# Nanobody swaps at the surface of AF_1994

The nanobody covered a surface of helices, strands and loops on AF_1994, an uncharacterized protein from Archaeoglobus fulgidus. Aromatic and aliphatic side chains lay among acidic ones across this face.

Target sequence: SVTVGHTTVYYTNVPDAKAEVLAGYLQEEFGFTSDTDILLSMSGNEYEVRIPSSYSSPSEVEESFKVYFALLASRVSEEVFFGSPVKLVLVTHQNDELFAVKNQYSFEKAGRVFVYFKGVDREQAFNLANYLESLVGENYDWDVIFEQSEGVYHVVPFVGINDASELTPEMENSYQSMATELEDVLGGDVVVHLVNFEGYEVAAFEG

Starting nanobody sequence: QGQLVESGGGLVQPGGSLRLSCADAGSTFSSYYMAWYRQAPGKERELVARITSGDSTNYADFVKGRFTISRDNAKSTLYLQMNSLKPEDTAMYYCARVRYSGSSFGTDYWGQGTRVTVSA

Predicted structure:
């Protein structure tokens, strides 16, 4: 096993160095203050990471946490395992499975702006991340999905409102301006889709 | 830096009022919920109030209408108006940027806190 802070990783079929990077990554990500045991294994070409929680049944896991956990799988894949397939499994303290996700996206970042991308070039994802960071600064956490479908770039920032009724004129103006500017940044048609932390779309803005 | 900085704490008599402030509390892009938490000595940190970027609010049961969370986007400032203060409100009060309900760790970002003491 390897320990960083309160995070201990027990591992099989994985190099010591990767287990240590995972321990550090999860300690930073979750900020564990109590000793926490992570199980890491590799089967075929897929890494499995089992993360304990105090939830006792699958129905107790909030939808917003499931969304977060799914995005985390993509970050762990890229940041710890160099883009390799990753399955994150949320478990009870008795190691019973509650919820599992696999990485769905590649990942780029600028500061704390995190871009989860599919079907676009890494350079474009990097350009998007830098553009967004220029708007909010390097210490502003922002999760954004970035995809291309049918010739249109879809930029999907997560936002801190619950539904469309909370959308303010200031937010509308800001995101409309973003959608317009992104067409130059990305070199094509853009739609910006605002989603809440449960993953439901609350607004869309065409560039 | 993007650090949250709380102010407005202090010593107050029971029944009194305080207004807590948190600077650098938001962005025009609304990527966070904002919240106030508190922690009394020897106790776990607990939610006091939460506000979305559209001003939807949620309060802990112990608040019972005594506290009001609000925000001023033009000043990027979060507020907690605390009225009818009781000795059990004595705690460190923390401003937080919060994402993903149910996560008390991970990507959350916390201020250093401001002390509120309610004593006769």
């Amino acid at each position: 096993s390897v320990t960083v802070g309160h995070t201990t990783v027990y591992y099989t079929n994985v190099p010591d160095a990767k287990a240590e990077v995972l321990a550090g990554y999860l300690q930073e990500e979750f900020g564990f203050t109590s000793d926490t045991d992570i199980l890491l294994s590799m089967s075929g070409n897929e890494y499995e990471v089992r993360i304990p929680s105090s939830y006792s049944s699958p129905s107790e896991v909030e939808e917003s946490f499931k969304v977060y956990f799914a995005l985390l799988a993509s970050r762990v894949s890229e940041e710890v395992f160099f883009g390799s397939p990753v399955k994150l499994v949320l478990v009870t303290h008795q190691n019973d499975e509650l919820f599992a996700v696999k990485n769905q996206y590649s990942f780029e970042k600028a500061g704390r702006v995190f871009v989860y991308f599919k079907g676009v070039d890494r350079e474009q994802a990097f350009n998007l991340a830098n553009y967004l960071e220029s708007l909010v600064g390097e210490n502003y956490d922002w999760d954004v999905i970035f995809e291309q479908s049918e010739g249109v770039y879809h930029v999907v920032p997560f936002v801190g409102i619950n539904d469309a009724s909370e959308l303010t004129p200031e937010m509308e103006n800001s995101y409309q301006s973003m959608a317009t500017e992104l067409e130059d940044v990305l070199g094509g048609d853009v739609v910006v889709h605002l989603v809440n932390f449960e993953g439901y779309e609350v607004a869309a803005f065409e560039g | 830096q993007g650090q949250l900085v709380e102010s407005g704490g202090g010593l107050v008599q029971p029944g009194g009022s305080l207004r807590l402030s948190c600077a650098d509390a938001g962005s025009t892009f609304s990527s966070y919920y904002m919240a106030w938490y508190r922690q009394a000595p020897g106790k776990e940190r607990e939610l006091v109030a939460r506000i979305t970027s559209g001003d939807s609010t949620n309060y802990a049961d112990f608040v019972k209408g005594r506290f009001t969370i609000s925000r001023d986007n033009a000043k990027s400032t979060l507020y907690l108006q605390m009225n009818s203060l009781k000795p059990e409100d004595t705690a460190m009060y923390y401003c937080a940027r919060v994402r993903y309900s149910g996560s008390s760790f991970g990507t959350d970002y916390w201020g250093q806190g401001t002390r509120v003491t309610v004593s006769a």

All structures and changes in binding were computed by prediction, and none was measured in the laboratory. Each step applied swaps to the working design, the best sequence up to that point. Numbering is sequential along each chain and follows no antibody scheme.

## CDR1 and the CDR3 flanks

In step 1, Ser27Phe in CDR1 and Thr107Tyr in CDR3 left the ranking about the same. Ser27 had rested against target Tyr140 and Thr107 had grazed target Tyr68, whereas neither new ring found a lasting partner. Binder Gln3 gained a hydrogen bond to target Asn139, but binder Arg99 lost contact with target Asp141. The starting sequence remained the working design.

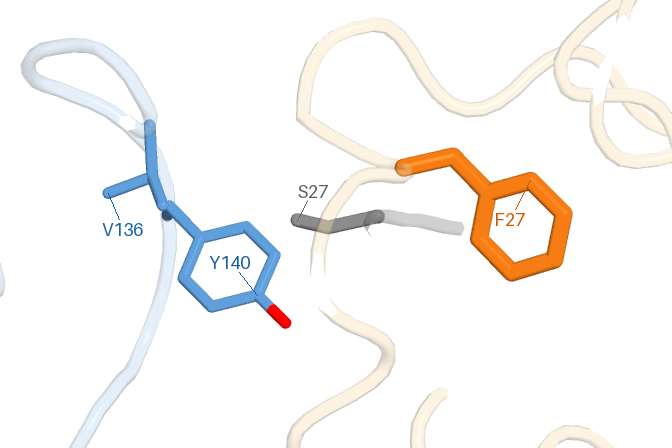
Ser27Phe near target Val136 and Tyr140, with the old side chain in gray, the new one in orange and target residues in blue. Here and below, any dashes link polar atoms that lie close in one sampled model; a bond that most other predictions lack is treated as absent in the text.

Step 2 paired Val98Ile with Thr107Tyr, both in CDR3, and probably weakened the modelled interaction. Position 98 made no stable target contact in either form, and position 107 traded a glancing contact with target Tyr68 for one with Glu29. These contacts offered little explanation, and the swaps were dropped.

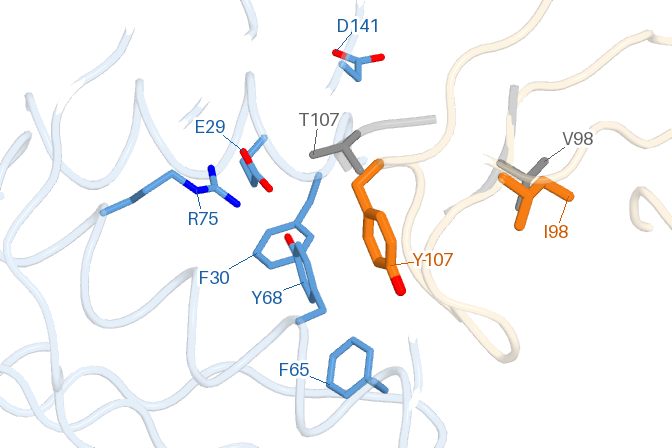
Thr107Tyr and Val98Ile with target Glu29, Phe30, Tyr68 and Asp141.

Step 3 introduced Ser27Asp, Thr28Pro and Ser104Arg, and the design ranked higher. Asp27 stayed against target Tyr140 and added a hydrogen bond to it, while Pro28 lay against the same tyrosine instead of target Glu170. In CDR3, where Ser104 had lacked a partner, Arg104 reached target Tyr55 and formed a salt bridge with Glu62. Proline may have stiffened CDR1, and arginine suited its acidic neighbor, but their contributions could not be separated. All three were carried forward.

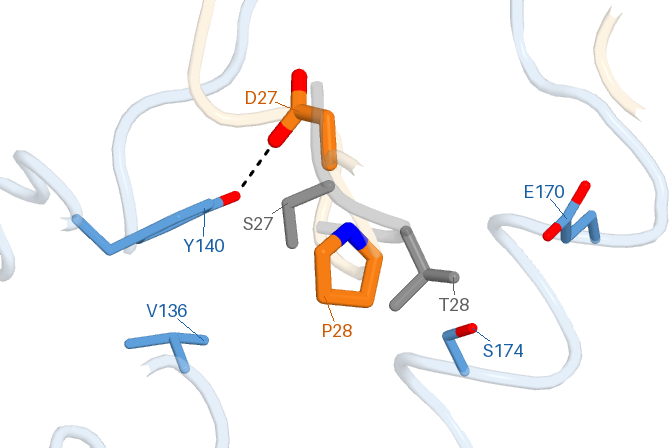
Thr28Pro and Ser27Asp with target Val136, Tyr140, Glu170 and Ser174.

With Asp27Ser, Pro28Thr and Ser103Leu, step 4 scored far below the working design. The nanobody could no longer be placed reliably, so its new contacts were unreadable. The swaps had removed side chains that engaged target Tyr140 and added hydrophobic bulk at a previously unengaged CDR3 position. Either change could have contributed, and neither was kept.

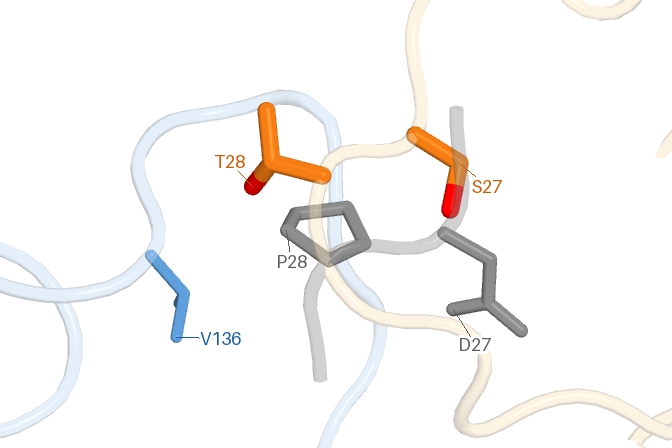
Pro28Thr and Asp27Ser near target Val136, with the old binder laid onto the new pose.

Step 5 made Gly26Phe, Ser30Tyr and Tyr33Glu in CDR1, with little change in predicted affinity. Phe26, like the glycine, found no steady partner. Tyr30 preserved the serine's contact with target Met171 and its backbone hydrogen bond to Gly160, which needs no particular side chain. Glu33 still touched target Gly160 but gave up the tyrosine's contact with Phe197 and hydrogen bond to Asn162. New contacts, including binder Thr107 against target Phe30, may have compensated. The working design stood.

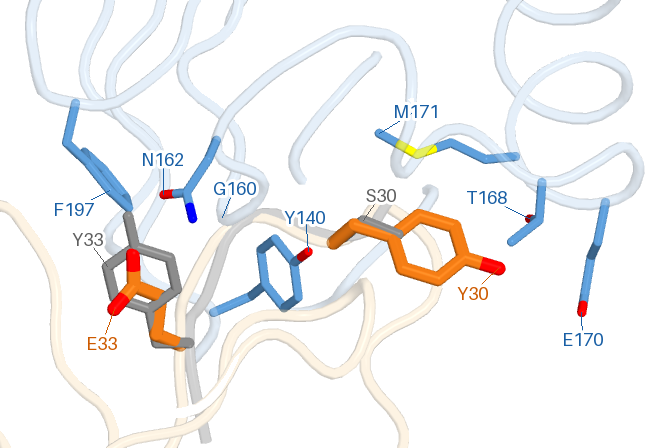
Ser30Tyr and Tyr33Glu with target Tyr140, Gly160, Asn162, Met171 and Phe197.

Step 6 combined Asp27Ser and Pro28Thr with Thr107Met and ranked about level with the working design. Ser27 touched target Tyr140 without the aspartate's hydrogen bond, Thr28 bonded to target Ser174 instead, and Met107 lost the light contact with target Tyr68. Because the same CDR1 reversions were tolerated here, Leu103 became the likelier cause of the drop in step 4. These swaps were not adopted.

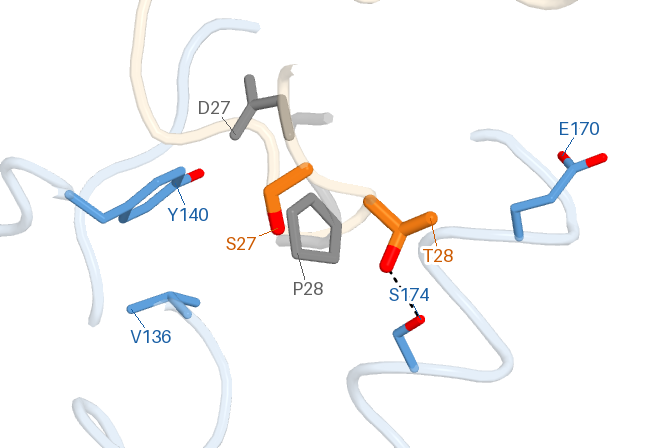
Pro28Thr and Asp27Ser with target Val136, Tyr140, Glu170 and Ser174.

## The aromatic patches around target Phe197 and Trp142

The swaps of step 7, Val98Ile, Ser101Pro and Arg104Ser, were predicted to improve binding. Ser101 had hydrogen-bonded to target Ser64; Pro101 held that partner through its backbone and also set its ring against target Phe197. Ile98 only brushed Phe197, as valine had. Ser104 stayed against target Tyr55 but lost the salt bridge to Glu62. Proline's nonpolar ring and restricted backbone plausibly outweighed that loss, although the swap was not tested alone. All three entered the working design.

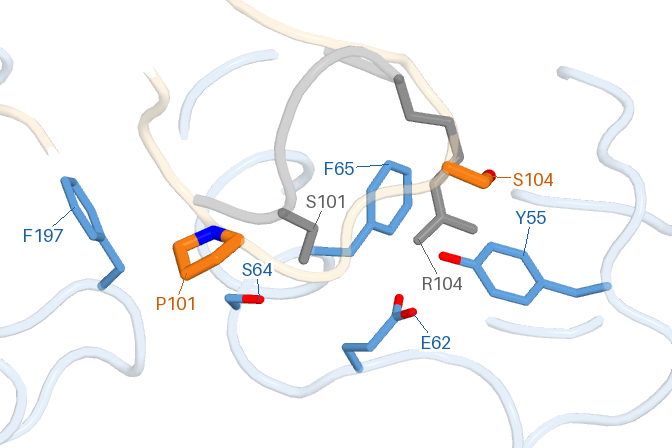
Ser101Pro and Arg104Ser with target Tyr55, Glu62, Ser64 and Phe197.

Step 8 brought together Phe29Tyr, Ser30Trp, Thr52Gln, Tyr100Val and Pro101Leu, and the modelled interaction became far weaker. The nanobody shifted on the target. Tyr29 and Trp30 kept and extended the contacts at their positions, but Gln52 in CDR2 lost the threonine's hydrogen bond to target Glu166. Tyr100 had nestled among target Ser64, Val67, Tyr68, Leu71, Phe158 and Phe197 while bonding to Asp143; the smaller valine reached only Phe197. Leu101 took over part of that site without the hydrogen bond. Removing Tyr100 was a likely cause, though not an isolated one, and the set was discarded.

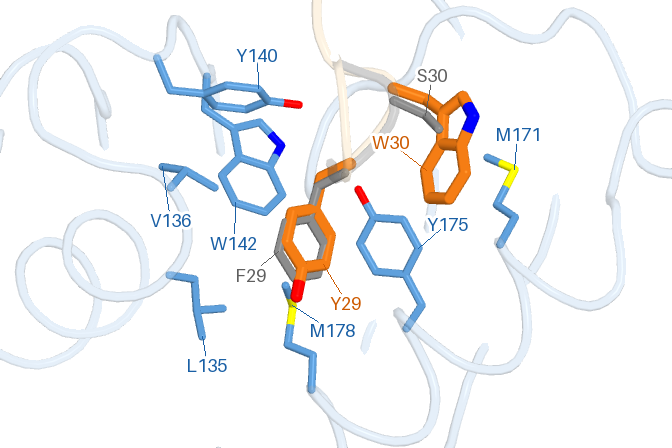
Phe29Tyr and Ser30Trp with target Leu135, Val136, Trp142, Met171 and Tyr175.

After Asp27Ser, Ile98Val and Pro101Ala in step 9, predicted affinity was lower. Ser27 still bonded to target Tyr140, and position 98 remained marginal. Ala101 retained the backbone bond to target Ser64 but no longer reached Phe197, consistent with a useful role for the proline ring. However, binder Pro28 and Phe29 also lost interactions with target Tyr140, so CDR1 may have shared in the decline. The working design was unchanged.

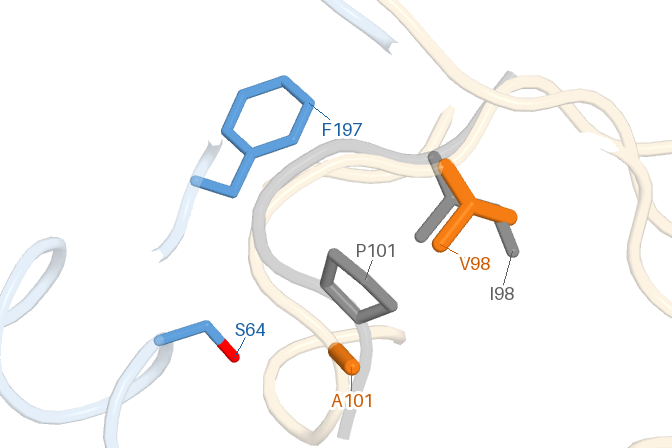
Pro101Ala and Ile98Val with target Ser64 and Phe197.

Step 10 made Phe29Leu, Tyr33Val, Gly102His, Ser103Leu and Phe105Trp, and the design ranked far lower. No dependable binding arrangement emerged. Previously, Phe29 had sat among target Leu135, Val136, Trp142 and Tyr175, and Phe105 among target Phe30, Phe32, Phe65 and Leu90. A smaller side chain in the former site or a larger one in the latter may have spoiled the fit. Leu103 had also appeared in step 4, but no single swap could be blamed, and none was retained.

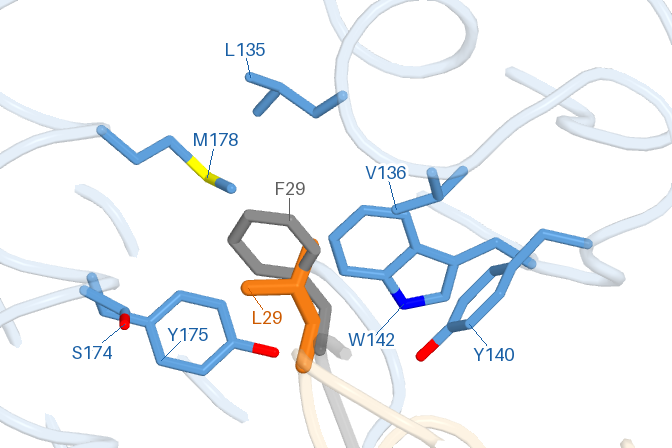
Phe29Leu with target Leu135, Val136, Trp142 and Tyr175.

## The CDR3 tip beside target Tyr55 and Glu62

Step 11, comprising Ile98Val, Gly102Ser, Ser103Asp, Ser104Arg and Gly106Thr, scored above the working design. Where Gly102 had only skimmed the surface, Ser102 hydrogen-bonded to target Tyr55 and Glu62 and lay against Phe65. Asp103 bonded to target Glu62 through its backbone, although this brought like charges close together. Arg104 kept the contact with target Tyr55 and added a hydrogen bond to Ser54 and a salt bridge to Glu60. Val98 and Thr106 made only faint contact. The richer polar network probably explained the gain, and all five swaps were carried forward.

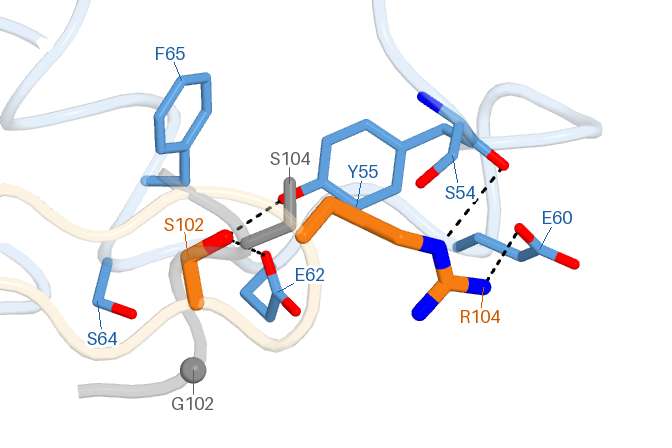
Ser104Arg and Gly102Ser with target Ser54, Tyr55, Glu60, Glu62 and Phe65.

In step 12, Ser102Thr and Asp103Gly were predicted to impair binding. Thr102 touched target Glu62 and Phe65 but lacked the serine's hydrogen bonds. Gly103 kept the backbone bond to Glu62 and removed the adjacent negative charge, yet binder Phe105 lost contact with target Phe32. Threonine's extra methyl group may have misdirected its hydroxyl, or glycine may have loosened the loop. Both swaps were set aside.

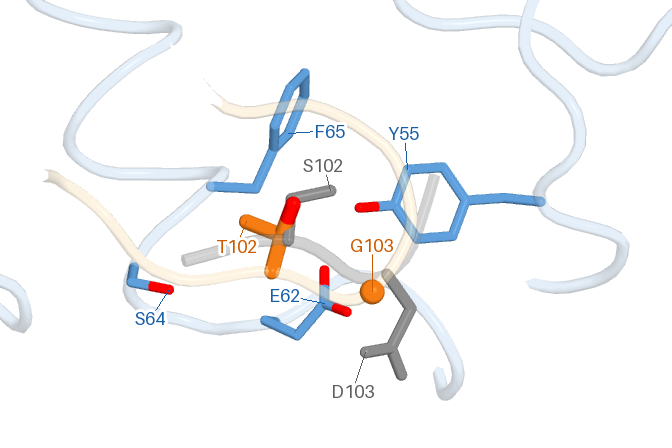
Ser102Thr and Asp103Gly with target Tyr55, Glu62, Ser64 and Phe65.

## The target loop around Gly160

Step 13 tested Tyr33Gln alone, and predicted affinity was essentially unchanged. Glutamine reproduced the tyrosine's contacts with target Gly160 and Phe197 and its hydrogen bond to Asn162. This suggested that the position did not require an aromatic ring. The working design kept Tyr33.

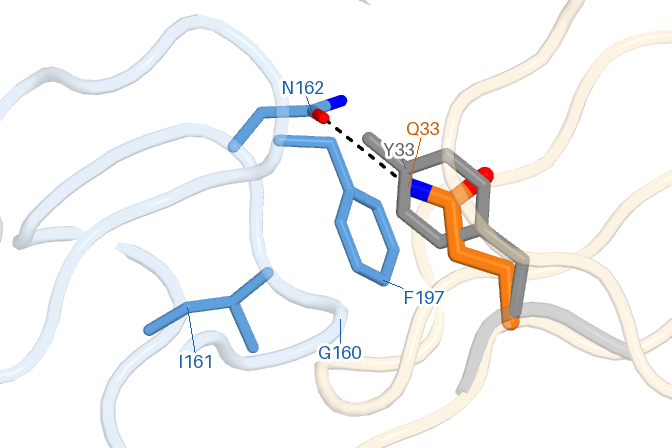
Tyr33Gln with target Gly160, Ile161, Asn162 and Phe197.

Step 14 tested Ser53Val in CDR2, and the modelled interaction weakened. The binder's serine had shared a backbone hydrogen bond with target Gly160; valine lost it and leaned on Ile161 instead. Binder Pro28 and Phe29 also lost interactions with target Tyr140. The branched side chain probably prevented the backbones from approaching closely, and the swap was rejected.

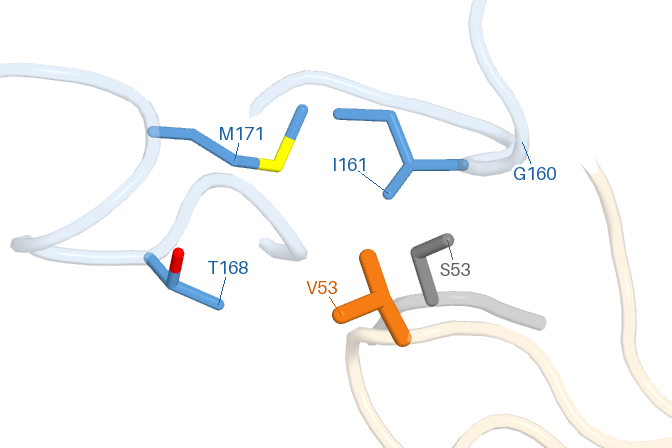
Ser53Val with target Gly160, Ile161, Thr168 and Met171.

## The whole interface

The design from step 11 was the best overall and ranked far above the start. It carried Ser27Asp, Thr28Pro, Ser101Pro, Gly102Ser, Ser103Asp, Ser104Arg and Gly106Thr, and its interface was predicted with confidence.

Final nanobody sequence: QGQLVESGGGLVQPGGSLRLSCADAGDPFSSYYMAWYRQAPGKERELVARITSGDSTNYADFVKGRFTISRDNAKSTLYLQMNSLKPEDTAMYYCARVRYPSDRFTTDYWGQGTRVTVSA

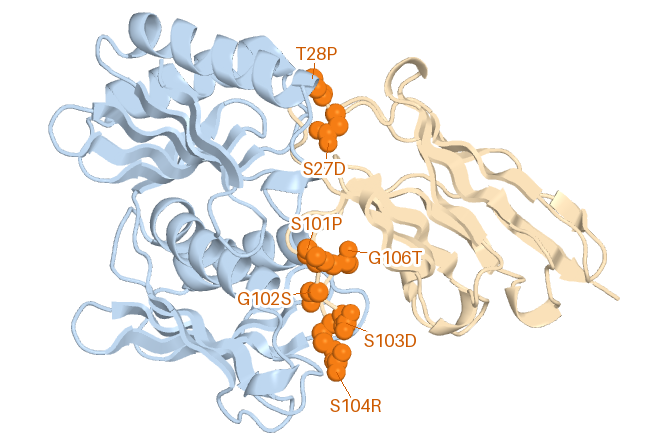
The final complex, with the target in pale blue, the binder in pale orange and side chains that differ from the start as orange spheres.

The predictions favored binders that kept aromatic anchors in the target's hydrophobic patches: Phe29 beside target Trp142 and Tyr175, Tyr100 beside target Tyr68 and Phe158, and Phe105 beside target Phe30 and Phe65. Their importance was inferred from contacts and combined swaps. In CDR3, the preferred combination was proline at 101 against target Phe197, a small hydrogen-bonding serine at 102, aspartate at 103, and arginine at 104 reaching a target glutamate. In CDR2, serine at 53 was favored over valine and preserved the backbone bond to target Gly160.

Binder positions 27, 28 and 33 tolerated some alternatives, while larger side chains at 26 and 107 brought no evident predicted gain. The predictions argued against valine at 53 and, less directly, against leucine at 103, threonine at 102 paired with glycine at 103, and resizing the aromatic anchors.